The target was a cyclophilin-like fold protein from Roseburia.

Target sequence: MVRIQIANQTGTAEALLNDTVAARDFARRLPCTLVAVPVEDGYEAVTAKGCYDPMESVDHFASGDLVWSGGKLLFCARERAVRRPGGIMVIGHMKAGGASWQKLMGEKLSLAVIHETSRKGE

Starting nanobody, numbered sequentially like the target: QVQLVESGGGLVQAGGSLRLSCAASGFTVRSYRMGWYRQAPGKEREFVAAIAAGSDTTYYADSVKGRFTISRDNAKNTVYLQMNSLKPEDTAVYYCAVADTRRYTPSGPVFYWGQGTQVTVSS

Folding the sequences together gives this model.
């Protein structure tokens, strides 16, 4: 699993990306910037298209999920069942409970992989 | 309880055809996304084809488009992979898979796998 930071000038949040093909493909393109704007189910940003495995789709999302759709990234602010044959691609989830990450939306966001500091220098 | 049993693998000349079958038990294939993966020696398992739950919508890896066809027989609770115009590069163990799209985890959907069937394409 890959940890990412999402930040603007006013604060930061973290998300955990899962091990799906789409999640790994998204992570390879970081760092990046994007603007996530309000939509019915949360906040949506335009992203580059990428690779996915159709078998990794699911039938629902929850608040805090990151949903990727071949050129857009949705930061979900609600739960919804999806009723279509292809499902949706959940690639990660915002860490730390609550809606504090929503306060970062609407402005330019910087996204970057968080590399864990190694303690191997024992 | 979930069980997937692949069959139909074997040795075939390049340009030839094989049909793989995946007999499922413990669930109804109509209700779940079903797929085929393959793993060649020294390589990671890779996606080959999928068929959607509740419909005939299909998906293929670019390397097999136009040559392979996934299908489902709901009455037999079985999924097929018709493989035509086989190439030596198609040599691999082929795995049937089902994804539980109604559950997700931080690692993605839950998968169940068959034991695999060997396909060998001679040049």
């Amino acid at each position: 699993m890959v940890r990412i930071q999402i930040a603007n000038q006013t604060g930061t949040a973290e998300a955990l990306l899962n091990d799906t093909v789409a999640a790994r493909d998204f992570a390879r393109r970081l760092p990046c910037t994007l603007v996530a704007v309000p939509v019915e189910d949360g906040y949506e940003a335009v992203t580059a298209k990428g690779c996915y495995d159709p078998m990794e789709s699911v039938d629902h999302f929850a608040s805090g999920d990151l949903v990727w759709s071949g050129g857009k990234l949705l930061f979900c602010a609600r739960e919804r069942a999806v009723r279509r044959p292809g499902g949706i691609m959940v690639i990660g989830h915002m860490k730390a409970g609550g809606a504090s990450w929503q306060k970062l939306m609407g402005e330019k966001l910087s996204l970057a992989v968080i590399h864990e500091t190694s303690r191997k220098g024992e | 309880q979930v069980q997937l049993v692949e069959s139909g693998g074997g040795l075939v000349q390049a340009g030839g055809s094989l049909r793989l079958s995946c007999a499922a038990s413990g669930f109804t294939v109509r209700s779940y996304r079903m797929g085929w993966y393959r793993q060649a020696p020294g390589k990671e398992r890779e996606f080959v084809a999928a068929i959607a739950a509740g419909s005939d919508t299909t998906y293929y890896a670019d390397s097999v488009k136009g040559r392979f066809t996934i299908s489902r027989d709901n009455a037999k609770n079985t999924v097929y992979l018709q493989m035509n115009s086989l190439k030596p590069e198609d040599t691999a163990v082929y795995y049937c898979a089902v994804a539980d799209t109604r559950r997700y985890t931080p690692s993605g959907p839950v998968f169940y796998w068959g034991q695999g069937t060997q396909v060998t394409v001679s040049s």

No affinities were measured, so every structure and outcome described here is a computed prediction.

## Mutant 1: A97L

A97L ranked lower than the starting design. In the binder's CDR3, A97 had only grazed the target's M55. Leucine packed against that methionine, but the binder's framework residue Y37 stopped packing on target D53. The added bulk may have disturbed an already close fit, and the starting sequence remained the working design.

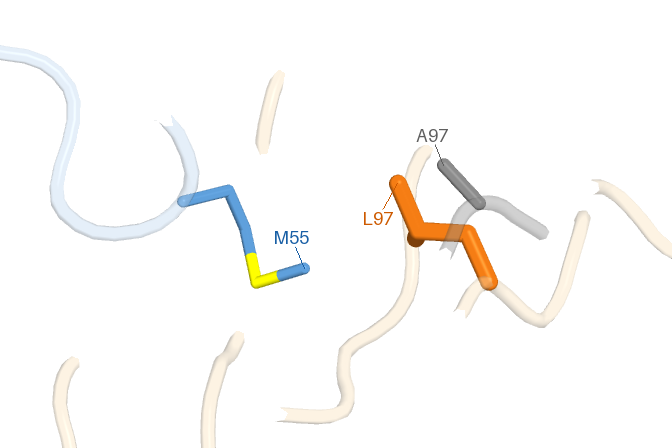
A97L beside target M55, with the old side chain in gray, the new one in orange and target residues in blue. Only one of the repeated predictions is pictured each time, with dashes for its possible hydrogen bonds; some don't hold up in repeat predictions, and the text doesn't count them.

## Mutant 2: T101S/P109L

With the CDR3 swaps T101S/P109L, the modelled interaction was about as strong as before. Binder T101 had packed against target V58 and hydrogen-bonded to D59, including a link between the two backbones; serine kept only a hydrogen bond to D59. Binder P109 had rested on target E56 and V58, whereas leucine reached only E56. These losses did not explain the unchanged ranking. Neither swap was kept.

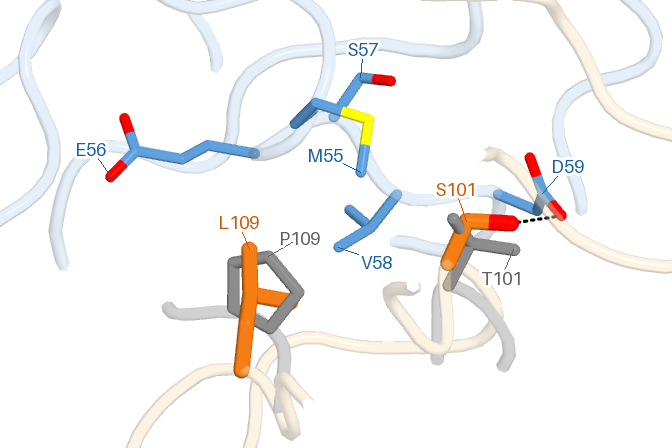
T101S and P109L with target residues M55 through D59.

## Mutant 3: A97L/Y104S

A97L/Y104S was predicted to weaken binding. Leucine again packed on target M55. In CDR3, binder Y104 had lain against target V58 and V90 and hydrogen-bonded to D65, while the much shorter serine hardly reached the valines and lost the bond. That plausibly hurt, but A97L had ranked lower alone, so the serine's share was unclear. Both were dropped.

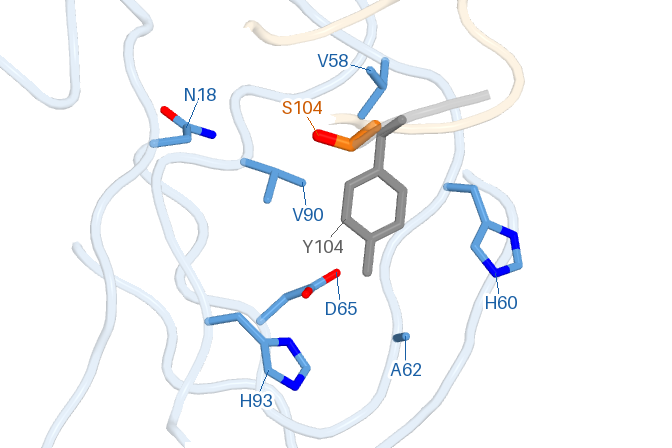
Y104S near target V58, D65 and V90.

## Mutant 4: G35D/Y104R

G35D/Y104R ranked far lower. No reliable complex was predicted, so the new contacts could not be read. Binder G35, in CDR1, had sat at the edge of target M55, where a charged aspartate might fit poorly, but Y104 had been replaced too. This mutant could not separate the two effects and was discarded.

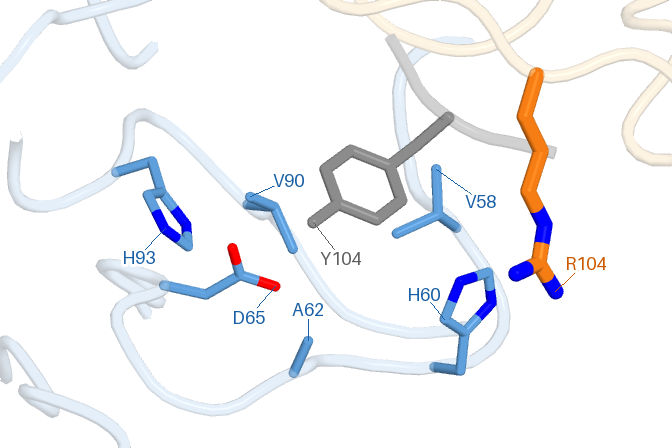
Y104R laid onto the working design's pose, near target V58, D65 and V90.

## Mutant 5: Y104R

Y104R alone made the modelled interaction stronger. Arginine still packed against target V58, though no longer against V90, and it replaced tyrosine's hydrogen bond to target D65 with a salt bridge. Its long, partly nonpolar stem and positive tip seemed well matched to a valine lying near an aspartate. The result also pointed to G35D as the problem in the previous mutant. Y104R became the working design.

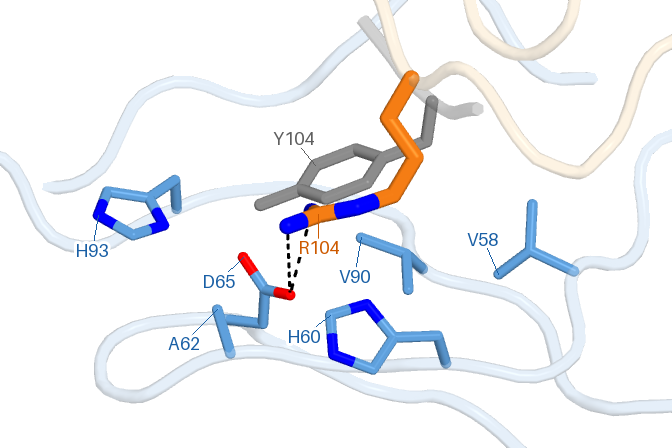
Y104R among target V58, H60, D65 and V90.

## Mutant 6: R33L

R33L was expected to be a much weaker binder, and it gave no credible pose. In the working design, R33 of CDR1 packed on target M55 and hydrogen-bonded to the side chain of S57 and the backbones of S57 and G86. Leucine offers a nonpolar surface but cannot make those bonds, which probably mattered. Arginine stayed.

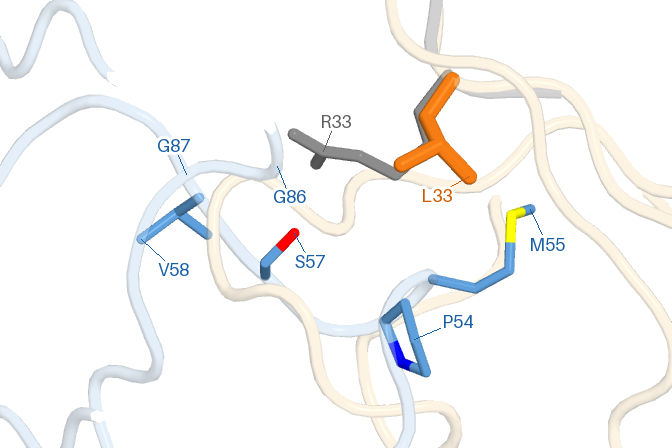
R33L laid onto the working design's pose, beside target M55, S57 and G86.

## Mutant 7: R104P

R104P sharply weakened the modelled interaction. The salt bridge to target D65 and the packing on V58 disappeared, proline made no consistent contact, and the binder shifted on the target. Proline lacks arginine's reach and charge, and its ring may also have altered the shape of CDR3. The swap was rejected.

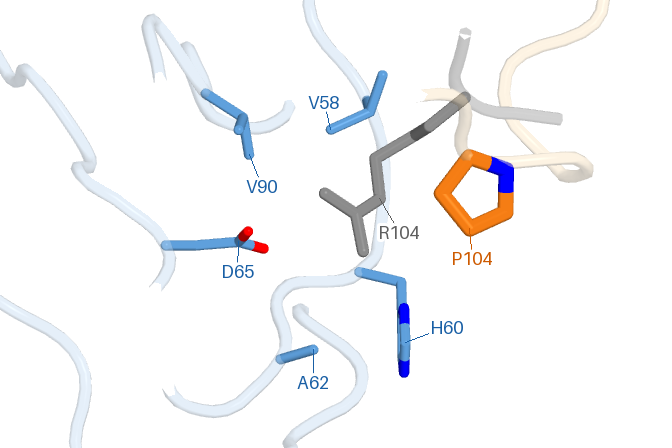
R104P with target V58, D65 and V90.

## Mutant 8: T57S

T57S left predicted binding essentially unchanged. Binder T57, in CDR2, only brushed target P85, and serine did the same. The methyl group that distinguishes threonine from serine apparently contributed little here. The working design kept its threonine.

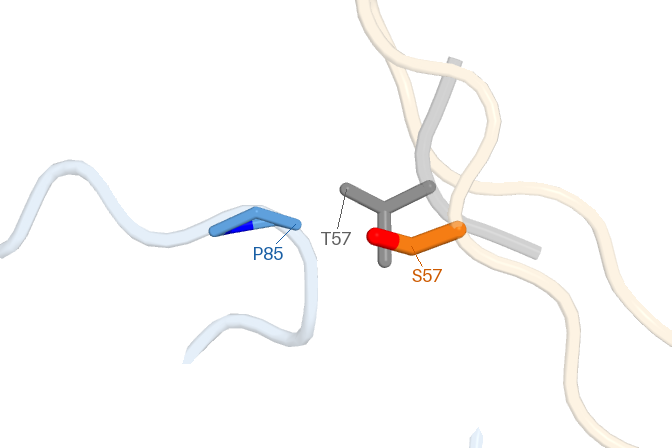
T57S next to target P85.

## Mutant 9: A99F/R104N

A99F/R104N ranked far below the working design, with no dependable placement on the target. The first swap put a large ring in CDR3 where binder A99 had just skimmed target M55. The second removed the positive charge that paired with target D65. Either could have been responsible, and neither was carried forward.

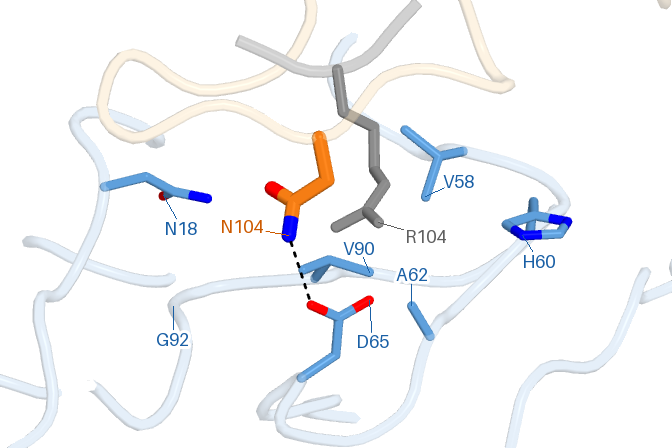
R104N near target V58, H60, D65 and V90.

## Mutant 10: T57V/Y59R

The CDR2 pair T57V/Y59R was predicted to weaken binding greatly, leaving the pose uncertain. Binder Y59 had packed against target P54 and hydrogen-bonded to the backbone of G86, while T57 made only a glancing contact with P85. Aromatic rings sit well against proline, so losing the tyrosine seemed the likelier cause, although neither swap was tested alone. Both were set aside.

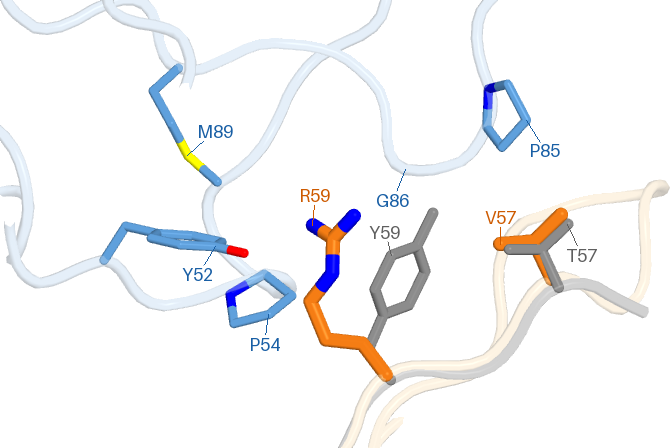
T57V and Y59R laid onto the working design's pose, near target P54, P85 and G86.

## Mutant 11: A99F

On its own, A99F also ranked far lower and yielded no trustworthy complex. Alanine's faint contact with target M55 evidently did not mean there was room for a ring, perhaps because binder R33, Y37, F47, A50 and F111 already surrounded the methionine. This swap was enough to account for mutant 9, leaving the effect of R104N unknown. Alanine was retained.

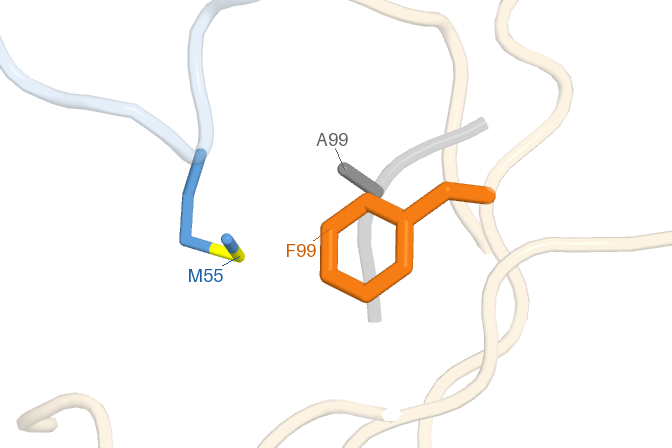
A99F beside target M55.

## Mutant 12: R33L/R104V

R33L/R104V was expected to be a far weaker binder, and its position on the target was unresolved. These nonpolar side chains could supply neither R33's hydrogen bonds to target S57 and G86 nor R104's salt bridge to D65. Because R33L alone had already caused a large drop, little could be learned about the valine. Both arginines stayed.

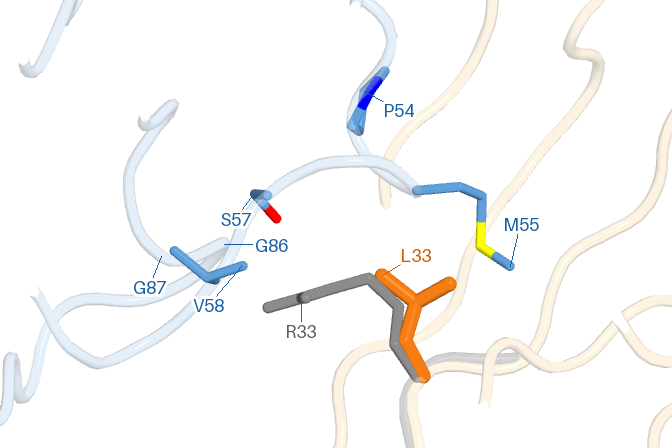
R33L laid onto the working design's pose, with target M55, S57 and G86.

## Mutant 13: A50D

With A50D, the modelled interaction became much weaker and no convincing pose emerged. Binder A50, in CDR2, had packed directly on target M55. Aspartate would have pressed a charge against this nonpolar side chain, probably giving up surrounding water with no partner to compensate. The swap was discarded.

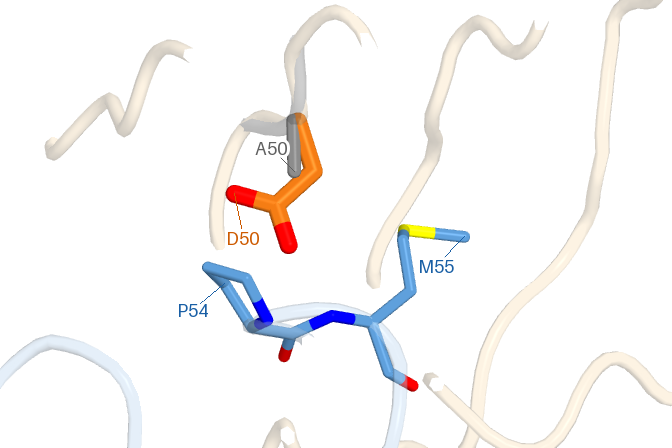
A50D laid onto the working design's pose, beside target P54 and M55.

## Mutant 14: R33N

R33N ranked far lower, again without a reliable complex. Unlike leucine, asparagine can donate hydrogen bonds, but it is much shorter than arginine and uncharged. It probably could not both lie along target M55 and reach S57 and G86, so polarity alone seemed insufficient. The working design was unchanged.

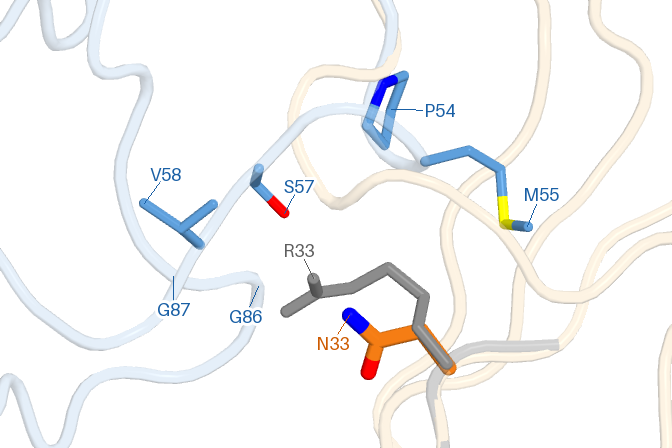
R33N laid onto the working design's pose, near target M55, S57 and G86.

## Mutant 15: R33I

R33I was predicted to weaken binding severely, and the binder could not be placed with confidence. Isoleucine, like leucine, has no polar tip for target S57 or G86. Taken with asparagine, these results suggested that binder position 33 needed length and hydrogen-bond donors together. Arginine was kept.

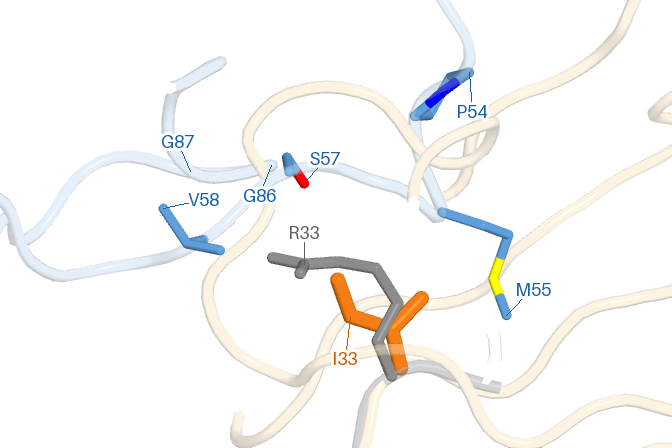
R33I laid onto the working design's pose, alongside target M55, S57 and G86.

## Mutant 16: R33S/G35Y

The CDR1 swaps R33S/G35Y made the modelled interaction far weaker, with no well-defined pose. Serine was probably too short to reproduce arginine's contacts with target M55, S57 and G86, while tyrosine added a large ring where glycine had lain near M55. Their separate effects were unknown, and both were dropped.

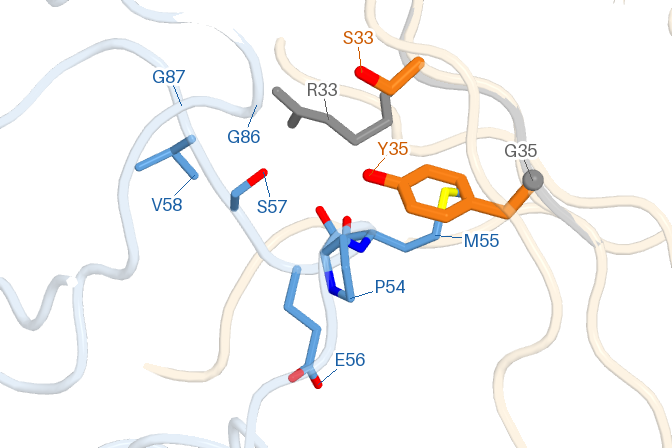
R33S and G35Y laid onto the working design's pose, near target P54, M55, S57 and G86.

## Mutant 17: P106S/S107R

P106S/S107R, in CDR3, was predicted to strengthen binding. Binder P106 had packed on target M1. Serine kept that contact and added hydrogen bonds to target D19, including one between the backbones; unlike proline, it has both a backbone NH and a hydroxyl to offer. At binder position 107, arginine only grazed target D19 and T20, as serine had, and also brushed E56. Elsewhere, binder R33 gained a hydrogen bond to the backbone of target M55.

The contacts made P106S the more obvious contributor, but arginine's charge might also have suited the acidic neighborhood, and neither swap was isolated. Both joined the working design.

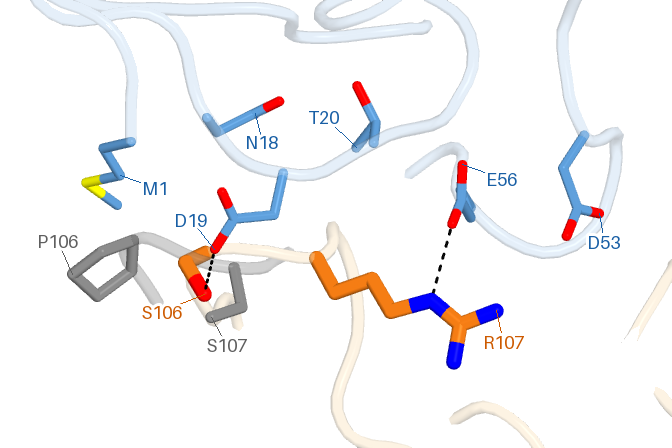
P106S and S107R near target M1, D19, T20 and E56.

## The resulting design

The best design carried Y104R/P106S/S107R. It ranked far higher than the start, and its interface was predicted with confidence.

Final sequence: QVQLVESGGGLVQAGGSLRLSCAASGFTVRSYRMGWYRQAPGKEREFVAAIAAGSDTTYYADSVKGRFTISRDNAKNTVYLQMNSLKPEDTAVYYCAVADTRRRTSRGPVFYWGQGTQVTVSS

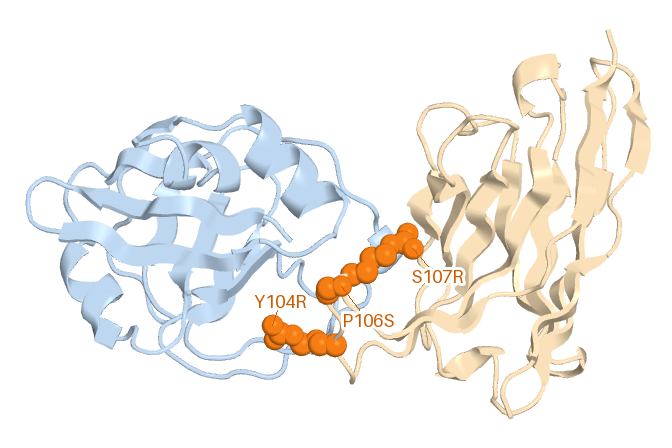
The whole final complex, with the target in pale blue, the binder in pale orange and the side chains that differ from the start as orange spheres.

The predictions favored preserving a close fit around target D53, P54 and M55. Binder Y37, F47, Y59 and F111 supplied aromatic surfaces there, with Y37 also hydrogen-bonding to target D53 and Y59 to the backbone of G86. Of these, only Y59 was ever swapped, and not alone. Binder position 33 favored arginine, long enough to pack on target M55 and hydrogen-bond around S57; every replacement tried ranked far lower.

In CDR3, the predictions favored arginine at 104, pairing with target D65 and, in the final model, packing on V58, H60 and V90. They also favored serine at 106, bonded to target D19, together with arginine at 107. Binder position 57 tolerated serine, and positions 101 and 109 tolerated serine and leucine as a pair, without predicted benefit.

The predictions argued against proline at binder position 104, and against adding bulk or negative charge beside target M55. There they favored keeping the binder's small G35, A50, A97 and A99, even where those residues made little contact themselves.